# Side-chain changes in a minibinder against FliT

The target was the flagellar protein FliT from Bacillaceae: MSKIKSLFLATKTLADHLSRELPKGLDERDEYIIAVEDYLQSRDRLLKEILREKPSFSETERKLGMEVLGMNKKIEEQMEKIQSAISADIRALKKKRKTGQRYENPYEAQPLMVCFSIAKNR

The starting minibinder was: SSSSDDSDDSEEEKKISSKYFERQIAFNIKLKLRLLKIMNEQLKFIKLLIENSDDDDDEDEEEKRIIEAMIKELDEQIKETEKELKKLQ

Predicted starting complex, target first:
């Protein structure tokens, strides 16, 4: 019971944080994701405890679980929005860098496109 | 001075763009990793809610099987993303 309520509150805290506008400065962005990591760690700890115990849920607890699922959908939407904004920034920076490299080294194969992390967004 | 001088911004932009690029890639990978973990946790929670249902029928068993396959796929993507992040240090 209290662990499901704690999970709901932790999930709400994460959702509220993600609703904030993404900072533009790099240092503020690092602080932003550190907070995300902290909130996720707290939520993950609670979820692991719930999964290990496999408690029987009351009707109220099941309703809270459904609200957690609803907030998770909002969280996913907000994180995808943020990821798209960052991906656009990276594409613009790749364009600037590739233009400079093209004049200096025509044989260079795309050192930064090898960052498969961006291409793996597929 | 208010960001009106182009020449000063041009020199600073060159230095910042290289470091900015590397940090933006790292931030995007970290964010992708967190999104994958959130999705994985959500699937585990859905599975838990199904297991706590009073109704344990054939549709529930098929749903659990599908969720388990999705969790396995997400676990592999998490592992791949963690490797990508490690390369950036």
């Amino acid at each position: 019971m209290s662990k499901i309520k704690s999970l709901f509150l932790a999930t709400k805290t994460l959702a509220d944080h993600l609703s904030r506008e993404l900072p533009k400065g790099l240092d503020e962005r690092d602080e932003y994701i550190i907070a995300v990591e902290d909130y996720l760690q707290s939520r993950d700890r609670l979820l692991k405890e719930i999964l290990r115990e496999k408690p029987s849920f009351s009707e109220t607890e099941r309703k809270l679980g459904m609200e957690v699922l609803g907030m998770n959908k909002k969280i996913e939407e907000q994180m995808e929005k943020i990821q798209s904004a960052i991906s656009a920034d990276i594409r613009a920076l790749k364009k600037k860098r590739k233009t400079g490299q093209r004049y200096e080294n025509p044989y260079e194969a795309q050192p930064l496109m090898v960052c498969f992390s961006i291409a793996k967004n597929r | 001075s208010s960001s009106s001088d182009d020449s000063d911004d041009s020199e600073e932009e060159k230095k910042i763009s290289s470091k900015y690029f590397e940090r933006q890639i790292a931030f995007n990978i970290k964010l992708k990793l967190r999104l994958l973990k959130i999705m994985n946790e959500q699937l585990k929670f859905i599975k838990l809610l199904i297991e706590n249902s009073d109704d344990d029928d054939d549709e529930d068993e098929e749903e659990k099987r599908i969720i388990e396959a999705m969790i396995k796929e997400l676990d592999e993507q998490i592992k791949e993303t963690e490797k990508e992040l490690k390369k950036l240090q």

All structures and binding outcomes here came from computed predictions, not measurements.

## Step 1: isoleucine 29 to histidine

Ile29, on the binder's first helix, had no stable contact with FliT. Changing it to histidine was predicted to be neutral for binding, so the starting design remained the reference, the best design so far. His29 found no partner either, which probably explained the indifference, although a few contacts elsewhere dropped out.

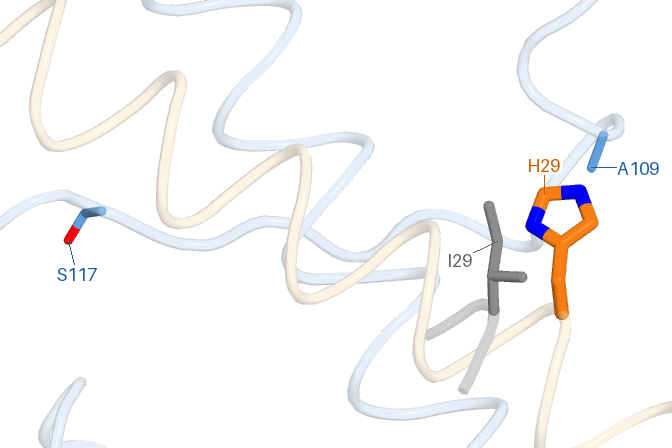
Isoleucine 29 to histidine near target Ala109 and Ser117, with the old side chain gray, the new one orange and target residues blue. These views use one predicted model apiece and draw its polar contacts as dashes; the description keeps to bonds found in a majority of the models.

## Step 2: isoleucine 38 to valine

Binder Ile38 rested against target Leu40 and Met79. With valine there, predicted binding improved, and this variant became the reference. Val38 kept both partners and added target Ile75 and Glu76, while binder Lys30 gained a salt bridge to target Asp30. Valine is branched like isoleucine but one carbon smaller, so it may have let the helix settle more comfortably.

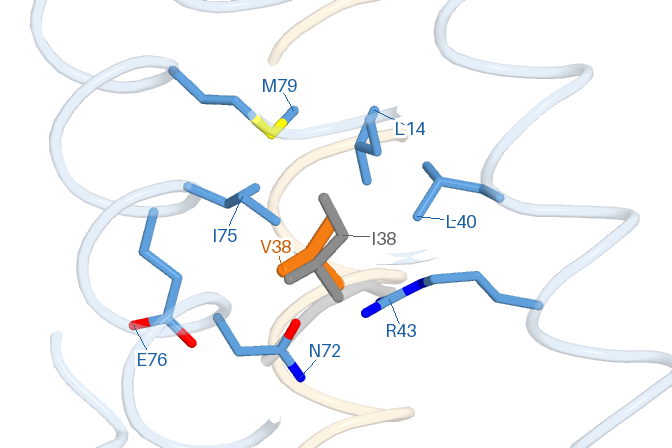
Isoleucine 38 to valine among target Leu40, Ile75, Glu76 and Met79.

## Step 3: asparagine 28 to alanine, arginine 34 to lysine

Binder Asn28 touched target Ile86 and hydrogen-bonded to Ser87. Binder Arg34 lay along target Val36, Glu37 and Leu40, forming a salt bridge with Glu37. Putting alanine at 28 and lysine at 34 greatly weakened predicted binding, and both were dropped.

The variant could not be placed reliably on FliT, so its contacts were unknown. Alanine cannot make asparagine's side-chain hydrogen bond, which was one possible cost, but neither change could be blamed alone.

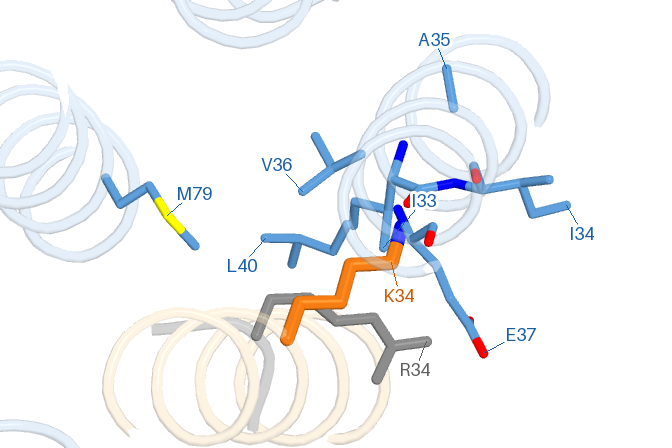
Arginine 34 to lysine, laid onto the reference pose, near target Val36, Glu37 and Leu40.

## Step 4: tyrosine 20 to phenylalanine, glutamate 84 to isoleucine

Binder Tyr20 contacted target Leu26 and Leu93, while Glu84, on the binder's second helix, had no regular partner on FliT. Together the changes were predicted to be detrimental to binding and were discarded. Phe20 kept both leucines, but binder Lys30 lost its salt bridge. Either removing the hydroxyl or trading a helix-friendly glutamate for a branched hydrophobic residue could have been responsible.

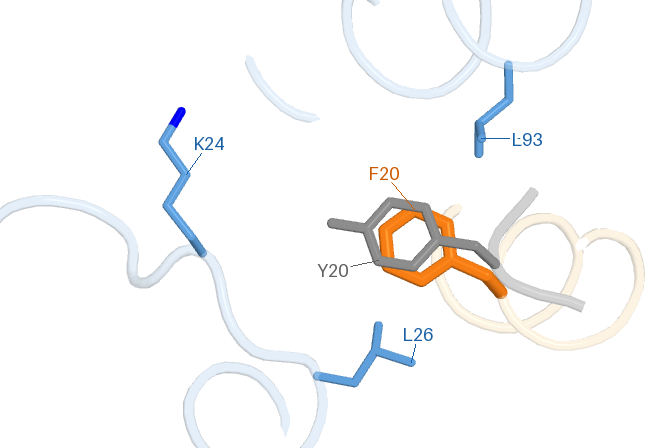
Tyrosine 20 to phenylalanine beside target Leu26 and Leu93.

## Step 5: methionine 39 to histidine, isoleucine 46 to methionine

Binder Met39 touched target Glu76 and Val114, and binder Ile46 touched target Leu69. With both changes, modelled binding held steady, and the reference stood. His39 hydrogen-bonded to target Glu76, and Met46 still covered Leu69. The new bond may only have repaid the cost of taking polar groups out of water.

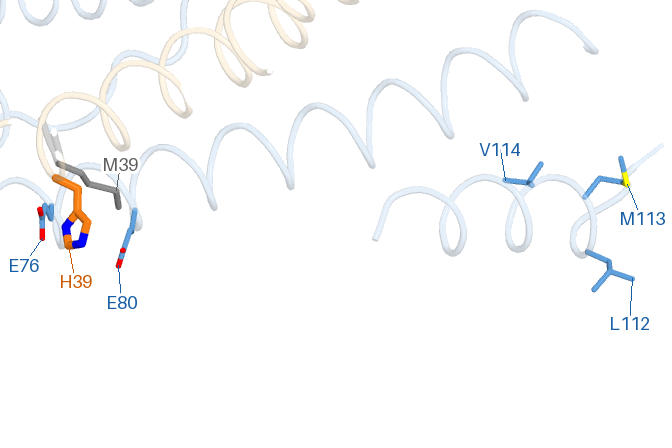
Methionine 39 to histidine near target Glu76 and Val114.

## Step 6: phenylalanine 21 to methionine, aspartate 55 to glutamate

Binder Phe21 lay against target Ile90, Leu93, Lys94 and Arg97, whereas Asp55, in a binder loop, made no lasting contact. The pair left predicted binding about as it was and was not kept. Met21 retained all those partners except Ile90, and Glu55 stayed free, suggesting that a flexible hydrophobic chain could do much of the ring's job.

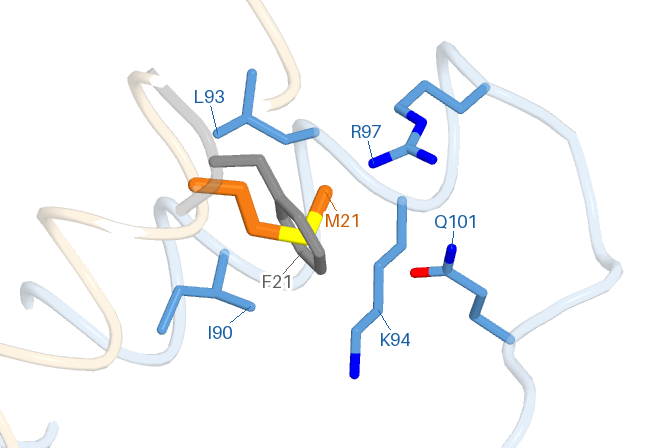
Phenylalanine 21 to methionine against target Ile90, Leu93, Lys94 and Arg97.

## Step 7: serine 53 to proline

Ser53, in the loop after the binder's first helix, only grazed target Arg62. Proline there was predicted to harm binding and was rejected. Pro53 likewise just brushed Arg62, but the binder shifted, and its distant Arg23 lost a salt bridge to target Asp27. Proline restricts the backbone and lacks an amide hydrogen, so it may have disturbed how the helix ended and sat.

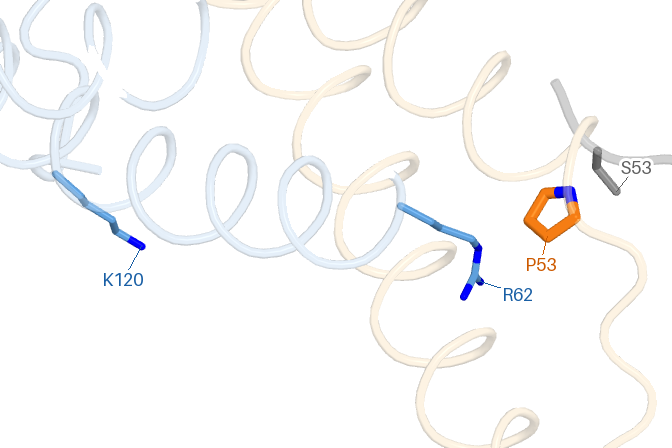
Serine 53 to proline near target Arg62 and Lys120.

## Step 8: asparagine 28 to aspartate

Binder Asn28, the partner of target Ile86 and Ser87, became aspartate. With this change, computed binding stayed level, and asparagine was retained. Asp28 instead touched target Ile90 and made a backbone-mediated hydrogen bond with Gln83. A polar residue of similar shape apparently found comparable contacts.

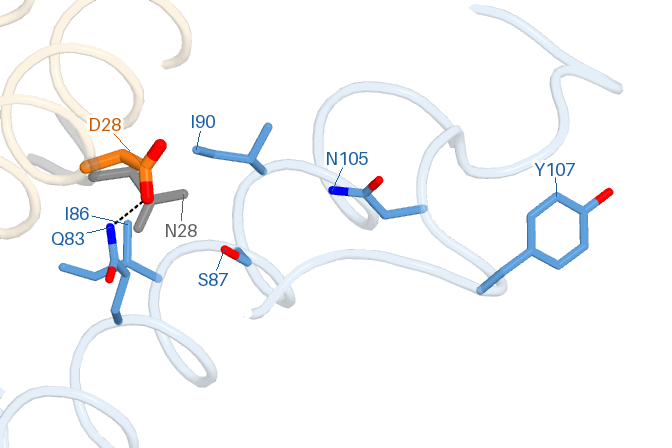
Asparagine 28 to aspartate among target Gln83, Ile86, Ser87 and Ile90.

## Step 9: phenylalanine 21 to tryptophan, leucine 74 to glutamate

Binder Phe21 covered the target helix from Ile90 to Arg97, and Leu74, on the binder's second helix, made no persistent target contact. These changes weakened predicted binding, so the reference stayed. Trp21 touched target Asp89, Ile90 and Leu93 but gave up Lys94 and Arg97. The larger ring may have fitted poorly, or Glu74 may have unsettled the binder's own packing.

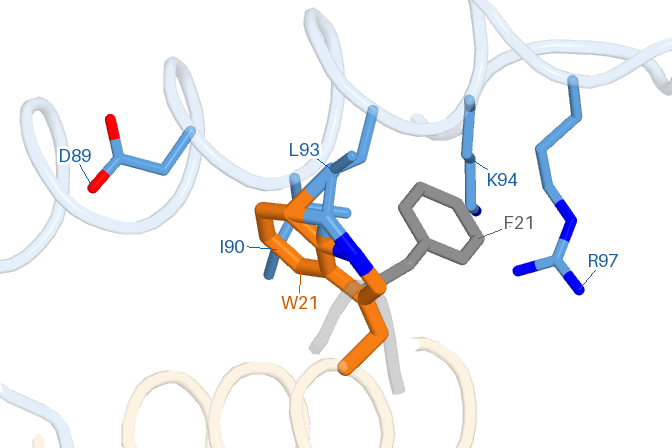
Phenylalanine 21 to tryptophan with target Asp89, Ile90, Leu93, Lys94 and Arg97.

## Step 10: phenylalanine 45 to valine

Binder Phe45 reached into a hydrophobic pocket formed by target Ile4, Leu7, Leu47, Gly65, Val68 and Leu69. Applied to this binder, valine was predicted to be detrimental and was not adopted. Val45 touched target Leu47, Ile50 and Leu51, the binder moved, and its Arg23 and Gln24 lost polar contacts. Valine was probably too short to reach the Gly65 to Leu69 side of the pocket.

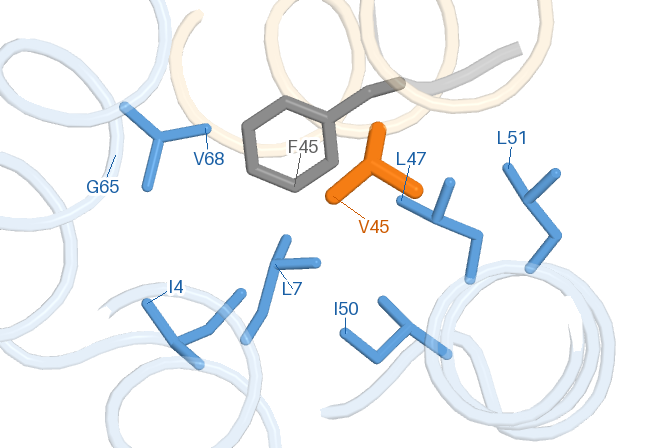
Phenylalanine 45 to valine among target Ile4, Leu7, Leu47, Ile50 and Leu51.

## Step 11: arginine 34 to alanine

Binder Arg34 leaned on target Val36 and Leu40 and paired with the charge of Glu37. With alanine, predicted binding improved, giving a new reference that also carried Val38.

Ala34 only skimmed target Val36, Leu40 and Met79, and binder Phe27 exchanged target Leu26 and Asp30 for Leu22. The contacts alone did not explain the gain. Perhaps the salt bridge was worth less than the cost of confining a long charged chain, and alanine also favors helices. In hindsight, losing arginine was unlikely by itself to explain step 3.

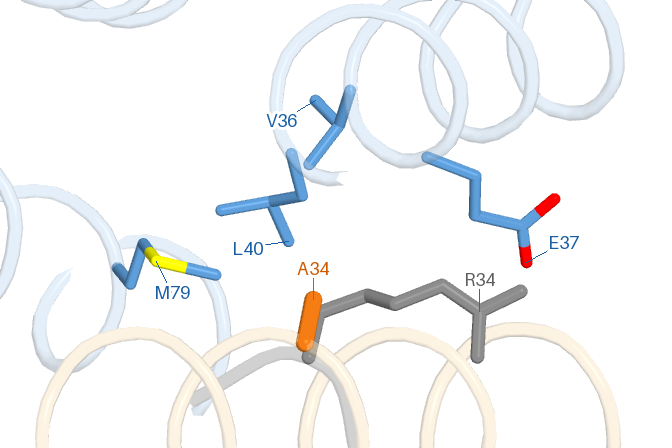
Arginine 34 to alanine facing target Val36, Glu37, Leu40 and Met79.

## Step 12: glutamine 42 to serine, phenylalanine 45 to leucine

Binder Gln42 hydrogen-bonded to target Asn72 and the Leu69 backbone and touched Phe116, while binder Phe45 occupied the hydrophobic pocket. Serine and leucine in their places strengthened modelled binding, and both entered the reference.

Ser42 kept a hydrogen bond to target Asn72. Leu45 held target Gly65, Val68 and Leu69, the surface valine had missed. Farther along, binder Gln24, Asn28 and Leu31 gained contacts with target Ile86, Gln83 and Met79, respectively. The smaller pair may have seated the binder better along that stretch, though neither change could be credited separately.

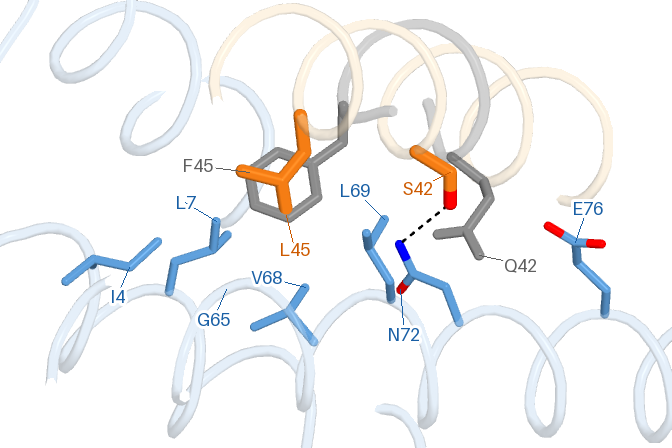
Glutamine 42 to serine and phenylalanine 45 to leucine near target Gly65, Val68, Leu69 and Asn72.

## Step 13: asparagine 52 to aspartate

Binder Asn52 sat against target Phe57 and hydrogen-bonded to the backbone of Pro55 and Phe57. Aspartate was predicted to be neutral and was not carried forward. Asp52 lost the Pro55 bond, as expected without an amide donor, but gained a salt bridge to target Arg62. The effects plausibly cancelled.

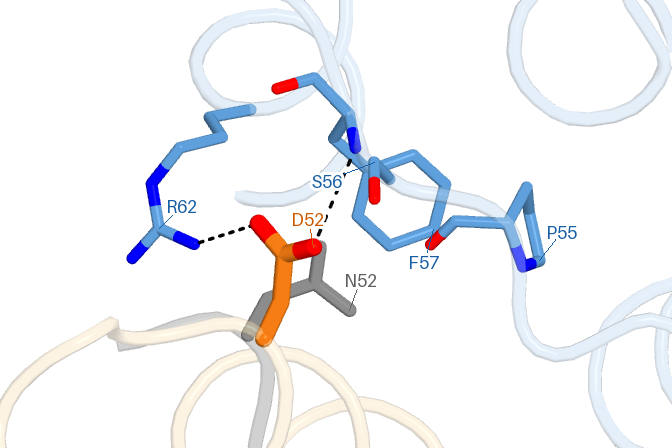
Asparagine 52 to aspartate beside target Pro55, Phe57 and Arg62.

## Step 14: leucine 35 to alanine

Binder Leu35 contacted target Glu76 and Met79. With alanine, predicted binding held steady, and leucine stayed. Ala35 kept only Met79 and the binder shifted, so leucine's extra bulk seemed to affect placement without being essential.

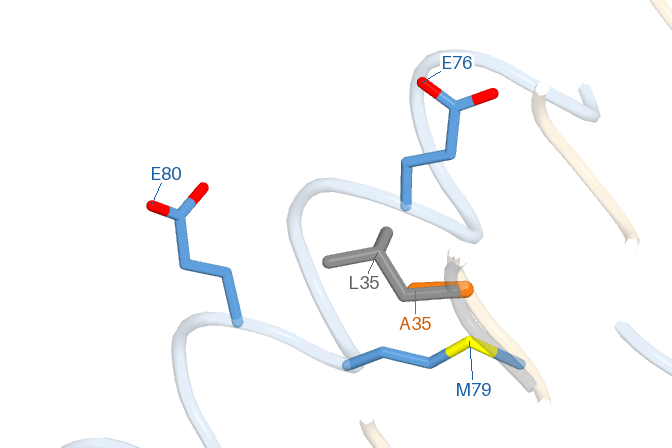
Leucine 35 to alanine near target Glu76, Met79 and Glu80.

## Step 15: lysine 14 to glutamine, leucine 35 to lysine

Binder Lys14 scarcely reached target Arg97, and binder Leu35 lay on target Glu76 and Met79. The changes left computed binding much the same, and neither was kept. Gln14 had no stable partner. Lys35 preserved leucine's contacts, adding a salt bridge to target Glu80 and a hydrogen bond to Gln83. Competition from water may have limited their value.

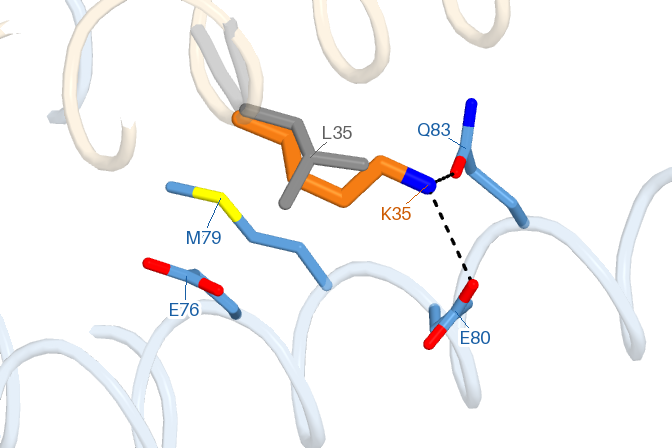
Leucine 35 to lysine among target Glu76, Met79, Glu80 and Gln83.

## Step 16: glutamate 11 to histidine, glutamine 24 to serine

Binder Glu11 had no consistent target contact, while Gln24 touched target Leu26, Ile86 and Ile90 and hydrogen-bonded to Arg29. The pair was predicted to be neutral, leaving the reference unchanged. His11 remained unengaged, and Ser24 kept only Ile90. The contacts did not explain why those losses cost so little.

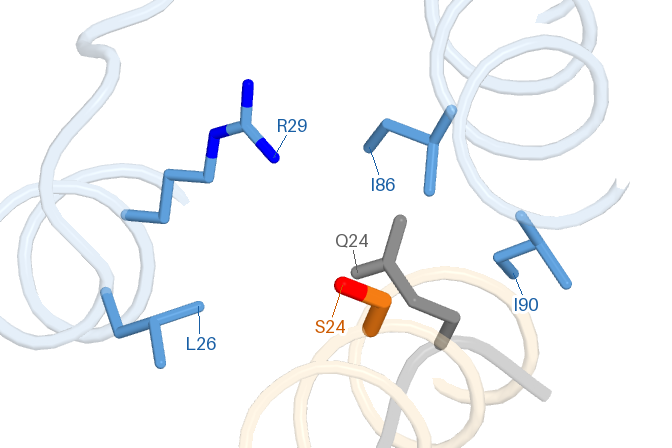
Glutamine 24 to serine with target Leu26, Arg29, Ile86 and Ile90.

## Step 17: phenylalanine 27 to glutamine

Binder Phe27 nestled among target Leu22, Arg29, Tyr32, Ile33, Ile82 and Ile86. With glutamine, modelled binding hardly moved, and phenylalanine was retained. Gln27 still touched target Ile33 and hydrogen-bonded to Asp30 and the Leu26 backbone. This site offered both polar and hydrophobic partners, so the bonds may have offset the lost packing.

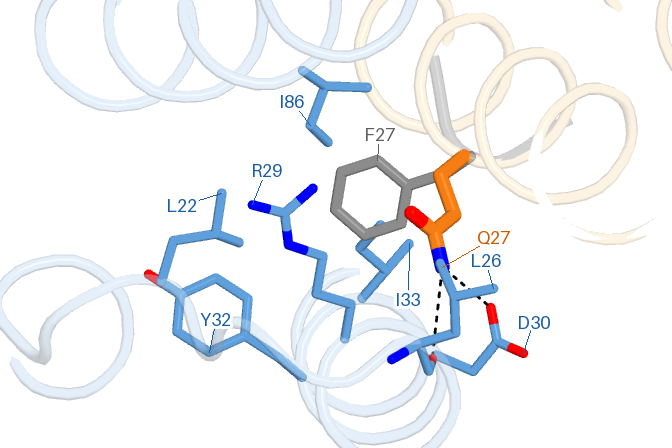
Phenylalanine 27 to glutamine among target Leu22, Leu26, Asp30, Ile33 and Ile86.

## Step 18: leucine 35 to lysine

Binder Leu35, resting on target Glu76 and Met79, was changed to lysine alone. This left predicted binding essentially as it was, and the reference stood. Lys35 kept both contacts and hydrogen-bonded to target Gln83, but the Glu80 salt bridge of step 15 did not recur, suggesting it had been marginal.

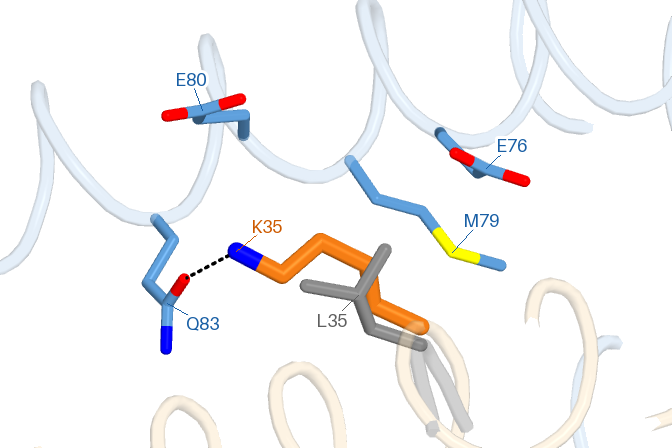
Leucine 35 to lysine beside target Glu76, Met79, Glu80 and Gln83.

## The final design and what the predictions favored

The best design came from step 12 and combined arginine 34 to alanine, isoleucine 38 to valine, glutamine 42 to serine and phenylalanine 45 to leucine. It was predicted to bind far better than the start, with a confidently modelled interface.

Its sequence was: SSSSDDSDDSEEEKKISSKYFERQIAFNIKLKLALLKVMNESLKLIKLLIENSDDDDDEDEEEKRIIEAMIKELDEQIKETEKELKKLQ

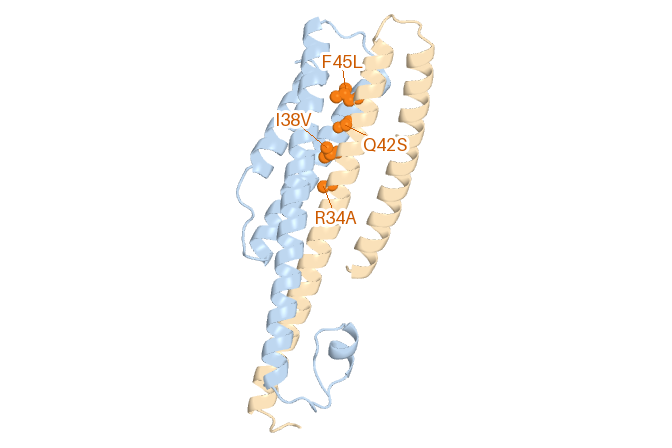
The final complex, with the target pale blue, the binder pale orange and side chains that differ from the start as orange spheres.

The binder's first helix carried the interface. At one end, its Tyr20 and Phe21 covered target Leu26, Ile90 and Leu93, and its Arg23 paired with target Asp27 and Asp30. Binder Phe27 and Leu31 met target Ile33 and Ile82. At the other end, binder Leu48, Leu49 and Asn52 gathered around target Phe57. Several of these were never varied, so their importance was inferred from contacts alone.

In the middle of the binder helix, the predictions favored modest side chains: alanine at 34, valine at 38, and a small hydrogen-bonding residue at 42 together with leucine at 45. Position 28 accepted asparagine or aspartate, and positions 24, 27 and 35 tolerated quite different residues. Added hydrogen bonds or salt bridges at 35, 39 and 52 brought no clear gain.

The predictions argued against shortening binder position 45 to valine or placing proline at 53. They also disfavored Phe20 with Ile84, Trp21 with Glu74 and especially Ala28 with Lys34, though only as pairs. Overall, they favored a helix with a compact middle and hydrophobic side chains long enough to reach FliT on either side of it.